# Mutating a nanobody interface with glutaredoxin-related protein 5

The starting design is a 115-residue nanobody set against a largely helical surface of mitochondrial glutaredoxin-related protein 5 from Aphidomorpha. All structures and binding changes described here come from computation, not from laboratory measurement.

Target: MTSLLRQMCNINKTTRISSLNIYKQFLCTKSDDPIQSHIGKLVKGNKIVVFMKGNPQAPRCGFSNAVVDILNIHKAKFEAHDVLVDENLRNGIKEFSNWPTIPQVFVDGEFIGGCDILLQLHRSGELDKILEKNNQEKPVA

Starting nanobody: EVQLVESGGGLVQAGESLRLSCAASGSVSNFFFLGWYRQPPGKQREGVAAILKDGTPIYAESVKGRFAISKANAKNTVYLQMNSLRPEDTAVYYCKVDIGRQAYWGQGTQVTVSS

Here is the predicted structure of the unmutated complex.
């Protein structure tokens, strides 16, 4: 994985060569933020990624608890990131997803929702399909 | 503060049924998750079944069709009906509620299923 600092700066540094390439630089402005680039790699690095308050063994709010409990019942493997230990991550994930609250769940790099949306997806039957798609192997009935 | 007390565990033969109860002391009306985990011997605690905030049940795949969860609001109690029990269902069963900013756990009740 390349350095977030190098990835964030590469396109901006090329614009010092020619002002005619300024509009191409705009296509990378959001990805130049080191925390945004870092989050992008995190959500793509595992099939299920959760940003939460606390960790799965000791969640620090009821919403984060509920998300972990729902995933645990599905026996879904997930990577968790505690936003309480990293304020840049906490603020960055809200900007990245354009979603104002924690917890946040990503599947295959796609933002799926927080606690209330997971409940809605469960009620509709869609959550089972989303989580089954990401399992590597399931027992044959 | 919420206190959870489980009951109904015991020793049964494979294929038999048990009904677990979890009585809550204090209001759980604003829960996000109210249900059951279990810890098999020598293994980590795993989720079993719950009633979610919107009243819908959720089940682990290993217990779907055999276990049924229900809640008696007037009694402030959640039940786990466990049918067609198997030896692998042997575990300490824990009641859990996620409510507000807190999670509360019961002390657990032993379920042993002999083959």
């Amino acid at each position: 994985m390349t350095s977030l600092l190098r990835q964030m700066c590469n396109i901006n540094k090329t614009t010092r060569i020619s002002s005619l390439n300024i509009y191409k630089q705009f296509l990378c402005t959001k990805s130049d933020d080191p925390i945004q680039s870092h989050i992008g790699k995190l959500v793509k690095g595992n099939k299920i990624v959760v940003f939460m308050k606390g960790n799965p063994q000791a969640p620090r709010c009821g919403f984060s608890n509920a998300v972990v409990d729902i995933l645990n019942i599905h026996k879904a493997k997930f990577e968790a990131h505690d936003v309480l230990v990293d304020e840049n991550l906490r603020n960055g994930i809200k900007e990245f997803s354009n979603w104002p609250t924690i917890p946040q769940v990503f599947v295959d790099g796609e933002f799926i929702g927080g606690c209330d949306i997971l409940l809605q997806l469960h009620r509709s039957g869609e959550l089972d399909k989303i989580l089954e798609k990401n399992n590597q192997e399931k027992p044959v009935a | 503060e919420v206190q959870l007390v489980e009951s109904g565990g015991g020793l049964v033969q494979a294929g038999e049924s048990l009904r677990l109860s979890c009585a809550a002391s204090g209001s759980v009306s604003n829960f996000f998750f109210l249900g059951w985990y279990r810890q098999p011997p020598g293994k980590q605690r795993e989720g079993v079944a719950a009633i979610l905030k919107d009243g819908t049940p959720i089940y682990a795949e290993s217990v779907k069709g055999r276990f049924a969860i229900s809640k008696a609001n007037a009694k402030n109690t959640v039940y786990l009906q466990m049918n067609s029990l198997r030896p692998e269902d042997t575990a300490v069963y824990y009641c859990k509620v996620d409510i507000g900013r807190q999670a509360y756990w019961g002390q657990g009740t032993q379920v042993t299923v002999s083959s």

Residues are numbered sequentially along each chain, not by an antibody scheme. The nanobody's CDR1 rests Phe32 and Phe33 on the target's helices, while its CDR2 reaches target Leu119, His122 and Arg123. Its CDR3 runs past target Gly62, Asn65 and Asp69, and framework Tyr37 also hydrogen-bonds to that aspartate. Each step mutates the best design so far, and mutated residues always belong to the nanobody.

## The CDR2 and CDR3 flanks

The first step combines Ala50→Val and Asp54→Glu. Ala50 grazes target Ile73, and Asp54 forms a salt bridge with target Arg123. If the nanobody is mutated this way, it is predicted to bind far less strongly. No reliable pose emerges. Both side chains grow, which may crowd the interface, but their effects cannot be separated.

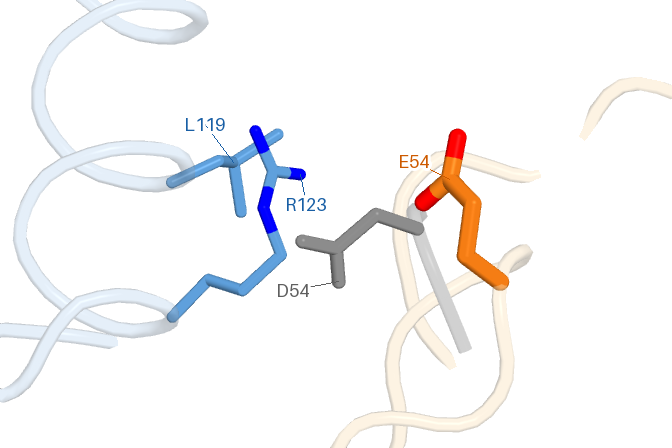
Asp54→Glu near target Leu119 and Arg123, overlaid on the earlier pose, with the old side chain gray, the new one orange and target residues blue. Each close-up shows one of several predicted models, with close polar atoms joined by dashes; a bond that most other predictions lack is treated as absent in the text.

The next step makes Asp98→Thr and Gln102→Lys. Asp98 touches target Asn65, hydrogen-bonds to the backbone of Ala66 and lies near the like-charged Asp69, whereas Gln102 has no steady partner. In essence, the pair pushes predicted binding sharply downward. The variant cannot be placed with confidence, so removing that like charge is evidently not enough in this combination.

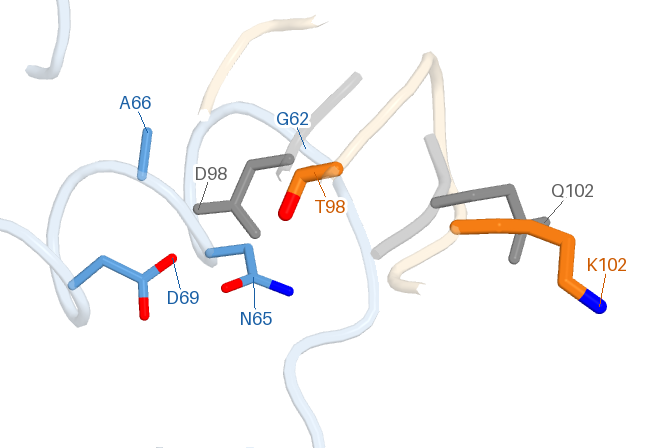
Asp98→Thr and Gln102→Lys, with target Gly62, Asn65, Ala66 and Asp69.

Gly100→Thr and Arg101→Glu follow. Gly100 shares a backbone hydrogen bond with target Gly62, and Arg101 brushes target Arg60, Cys61 and Gly62. For the nanobody carrying both, the modelled association is favored over that of the starting design, and they are carried forward. The contacts remain much the same and do not explain the gain, although relief of repulsion near target Arg60 is one possibility.

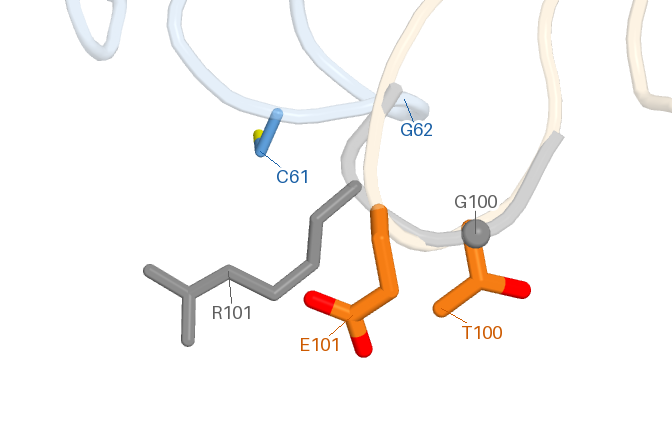
Gly100→Thr and Arg101→Glu beside target Cys61 and Gly62.

## Around target His122 and Asp69

The fourth step pairs Pro57→Ala with Ile58→Leu. Pro57 hydrogen-bonds through its backbone to target His122, and Ile58 nestles against target Ile70, Ile73 and His122. The double mutant is expected to bind far less avidly than the best design so far. Its placement becomes uncertain, perhaps because the proline ring holds the backbone in position for its hydrogen bond.

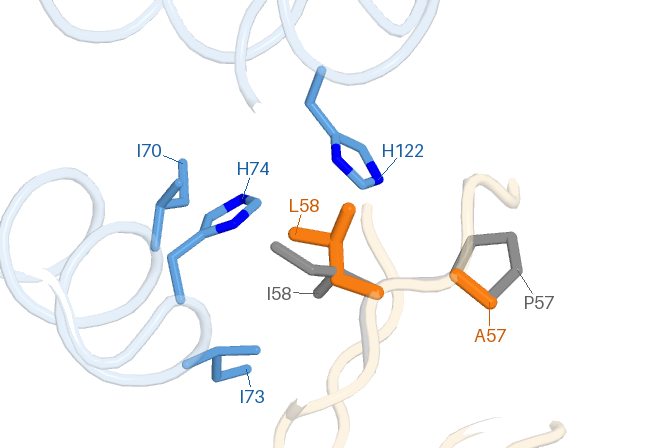
Ile58→Leu and Pro57→Ala, overlaid on the earlier pose, with target Ile70, Ile73, His74 and His122.

Ile58→Leu is then tried with Thr100→Ser, at the residue bonded to target Gly62. Once these are made, the nanobody is predicted to grip about as tightly as the best design so far, which stays in place. Leu58 adds target His74 and Ser100 adds target Phe63, but the nanobody's Asp54 loses its salt bridge, possibly offsetting them. Since leucine is tolerated here, suspicion for the preceding loss falls on Pro57→Ala.

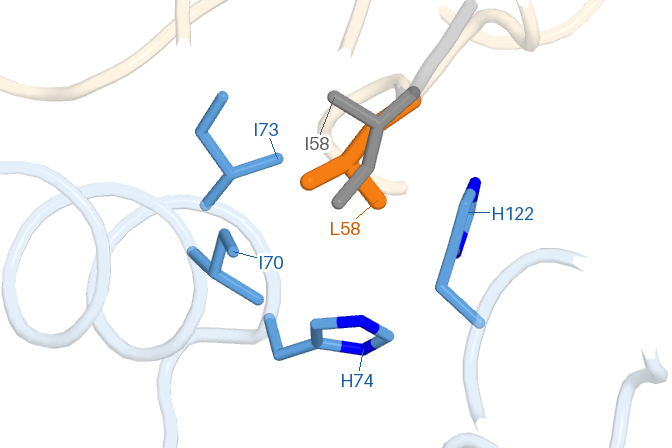
Ile58→Leu among target Ile70, Ile73, His74 and His122.

The sixth step joins Asp54→Gly, Tyr59→Met and Asp98→Glu. Asp54 pairs with target Arg123, Tyr59 skims target Ile73, and Asp98 sits by target Asn65 and Asp69. For this trio, the model expects binding to fall steeply. No convincing complex forms. Giving up a salt bridge while lengthening an acid near another acid could both contribute.

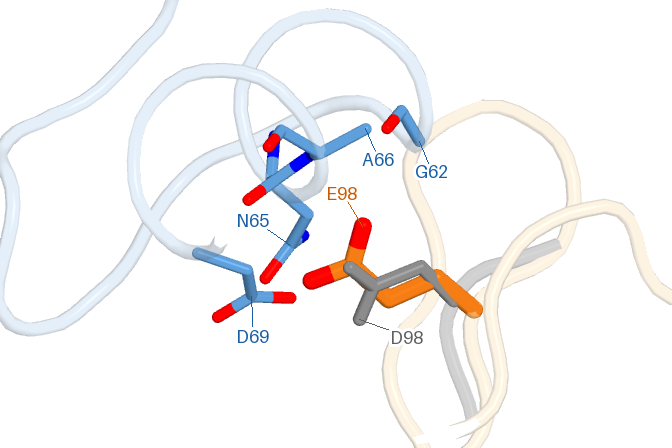
Asp98→Glu, overlaid on the earlier pose, with target Gly62, Asn65, Ala66 and Asp69.

Asp54→Gln, Pro57→Ser and Lys96→Leu come next. The old residues bond to target Arg123, His122 and Asp69 respectively, and Lys96 also hydrogen-bonds to target Asn65. If all three are replaced, the nanobody is predicted to bind much less strongly. The pose is unresolved, plausibly because salt bridges on both flanks disappear along with the proline's rigidity.

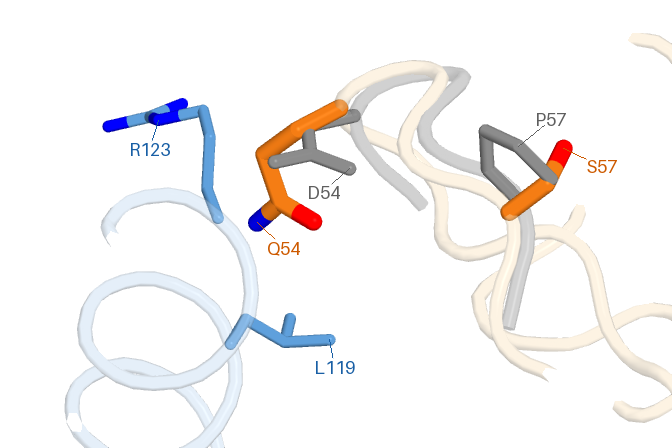
Asp54→Gln and Pro57→Ser, overlaid on the earlier pose, with target Leu119 and Arg123.

## The hydrophobic patch and its borders

The eighth step makes Leu52→Met and Ile58→Asn. Leu52 lies against target Leu119 and His122, and Ile58 covers target Ile70 and Ile73. Put simply, the pair drives computed binding far downward. No dependable pose results. A polar amide is probably a poor partner for the target's isoleucines, though Leu52→Met may share the cost.

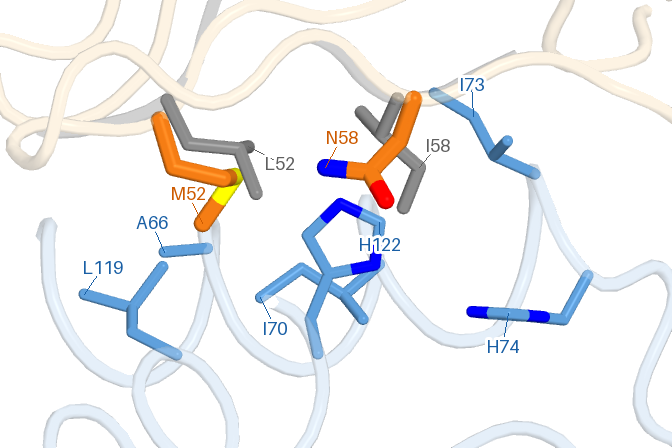
Ile58→Asn and Leu52→Met, overlaid on the earlier pose, with target Ala66, Ile70, Ile73, His74, Leu119 and His122.

Phe33→Leu, Thr56→Ser and Ile99→Phe are then combined. Phe33 leans on target Asp69 and Ile73, Thr56 lightly meets target His122 and Arg123, and Ile99 grazes target Gly62. For this variant, the predicted association is heavily disfavored relative to the best design so far. It has no well-defined placement, and the contacts do not single out a cause.

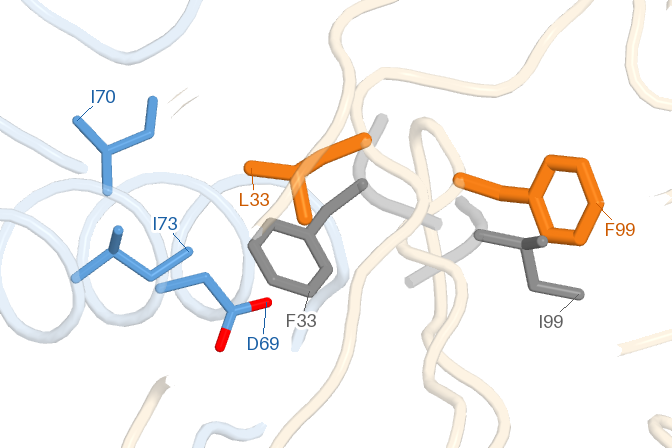
Phe33→Leu and Ile99→Phe, with target Asp69, Ile70 and Ile73.

The tenth step brings Leu52→Asp, Asp98→Tyr and Ile99→Thr. Leu52 contacts target Leu119 and His122, Asp98 remains near target Asp69, and Ile99 just reaches target Gly62. The triple mutant is expected to bind more avidly and becomes the best design so far. Asp52 forms a salt bridge with target Arg123, while Tyr98 spreads over target Asn65, Ala66 and Asp69, hydrogen-bonding to the last. The nanobody's Phe33 shifts toward target Ala66, Ile70 and Leu119. Better charge matching and broader packing probably help, but no mutation can be credited alone.

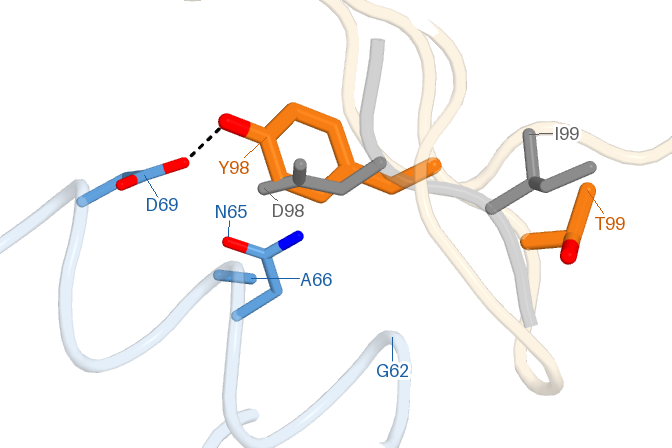
Asp98→Tyr and Ile99→Thr, with target Gly62, Asn65, Ala66 and Asp69.

Ile58→Leu and Thr100→Ser return on this background. Ile58 now touches target Ile70, Ile73, His74 and His122, and Thr100 meets target Gly62 and Phe63. With both made, the nanobody is predicted to grip more tightly, and they are retained. Their own partners are unchanged, but the nanobody's Phe32 gains target Leu119, and Asp52 and Asp54 settle against target Arg123. A pair that was neutral earlier thus appears to help by adjusting the fit elsewhere.

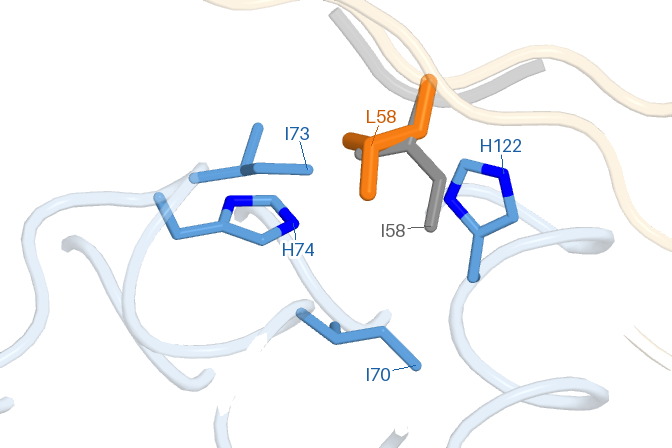
Ile58→Leu with target Ile70, Ile73, His74 and His122.

## The Gly62 edge and the approach to Arg123

The twelfth step makes Ser100→Leu and Glu101→Ile. Ser100 bonds to target Gly62 and touches Phe63, while Glu101 skirts target Arg60, Cys61 and Gly62. For this pair, the model expects binding to drop markedly. The contacts persist and offer no explanation. This edge may disfavor bulky hydrophobic groups, or miss the acid near target Arg60.

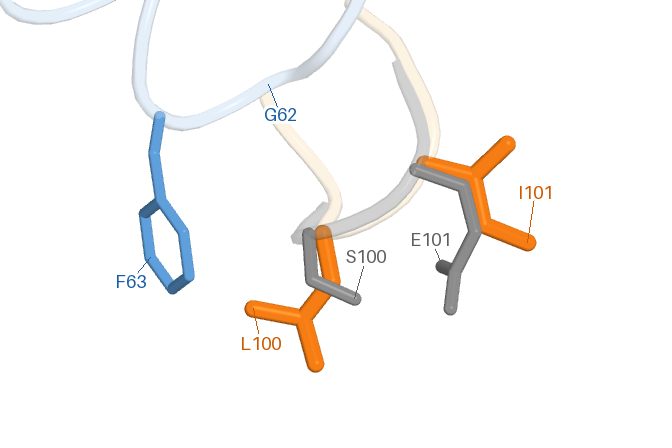
Ser100→Leu and Glu101→Ile beside target Gly62 and Phe63.

Phe33→Leu, Asp54→Glu and Thr56→Gly follow. Phe33 now covers target Ile70 and Leu119, Asp54 bridges to target Arg123, and Thr56 rests against target His122 and Arg123. If so mutated, the nanobody is predicted to bind about as strongly, and the best design so far stands. Leu33 contacts target Ala66 instead, Glu54 touches target Arg123 without a salt bridge, and Gly56 scarcely reaches it. The nanobody's Asp52 may make these losses affordable by keeping the arginine paired.

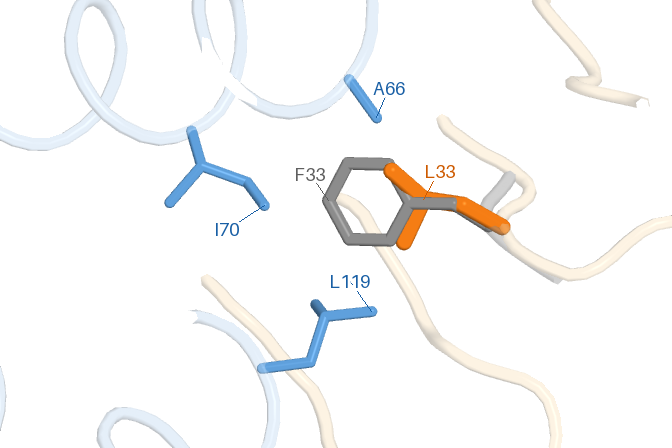
Phe33→Leu with target Ala66, Ile70 and Leu119.

The fourteenth step pairs Ala50→Gly, at a residue grazing target Ile73, with Asp52→Trp, at one bridged to target Arg123. Essentially, this pushes predicted binding downward. Trp52 reaches target Ile70, Leu119 and His122, but its position loses the salt bridge, and the nanobody's Phe32 and Phe33 leave target Leu119. The large ring seems to displace existing packing, although Gly50 could also matter.

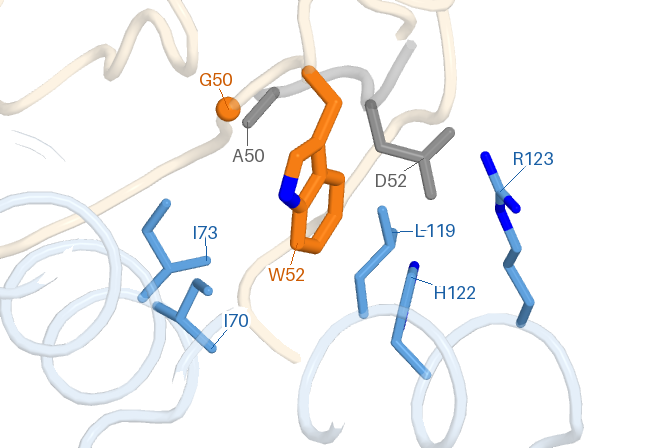
Asp52→Trp and Ala50→Gly, with target Ile70, Ile73, Leu119, His122 and Arg123.

Ala50→Val, Asp52→Glu and Asp54→Ile are then made together. Ala50 brushes target Ile73, and both aspartates pair with target Arg123. For this variant, the modelled association is disfavored relative to the best design so far. Val50 presses against target Ile73 and Glu52 keeps a salt bridge, but Ile54 finds no steady partner. A hydrophobic group beside the arginine is a plausible, unisolated cause.

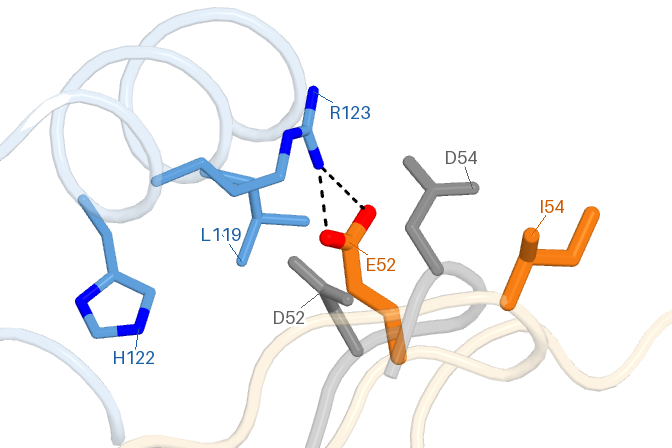
Asp52→Glu and Asp54→Ile near target Leu119, His122 and Arg123.

## What the target asks of a binder

The best design overall comes from the eleventh step and carries Leu52→Asp, Ile58→Leu, Asp98→Tyr, Ile99→Thr, Gly100→Ser and Arg101→Glu. It is predicted to bind far better than the starting design, with a confidently modelled interface.

Final nanobody: EVQLVESGGGLVQAGESLRLSCAASGSVSNFFFLGWYRQPPGKQREGVAAIDKDGTPLYAESVKGRFAISKANAKNTVYLQMNSLRPEDTAVYYCKVYTSEQAYWGQGTQVTVSS

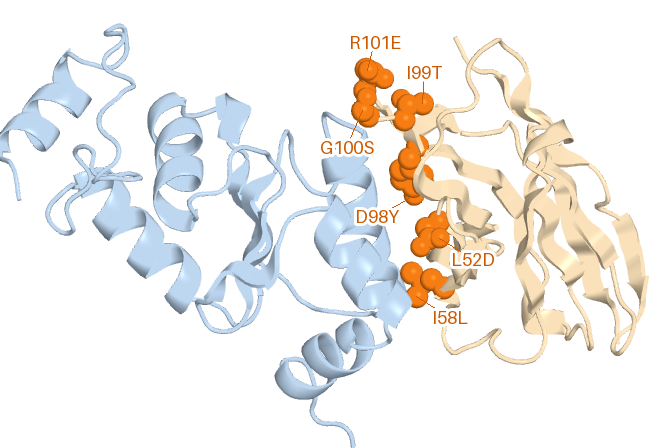
The final complex, with the target pale blue, the nanobody pale orange and side chains that differ from the start as orange spheres.

The predictions favor a hydrophobic center with matched polar flanks. Nanobody Phe32 and Phe33 cover the patch formed by target Phe63, Ala66, Ile70 and Leu119, though leucine can serve at 33 in one setting. Position 58 suits leucine or isoleucine against target Ile70 and Ile73, with Pro57 beside it bonding to target His122.

On one flank, target Arg123 is best met by aspartates at 52 and 54. On the other, target Asn65 and Asp69 are served by Lys96 and Tyr98, with Tyr37 also bonding to the aspartate. At the target's Gly62 edge, the favored designs place a small polar residue at 100 and glutamate at 101.

Although mutations were always tested in groups, the predictions discourage replacing Pro57 or Lys96, and placing a polar residue at 58, an acid at 98, tryptophan at 52 or isoleucine at 54. They also weigh against bulky hydrophobic side chains at 100 and 101 together.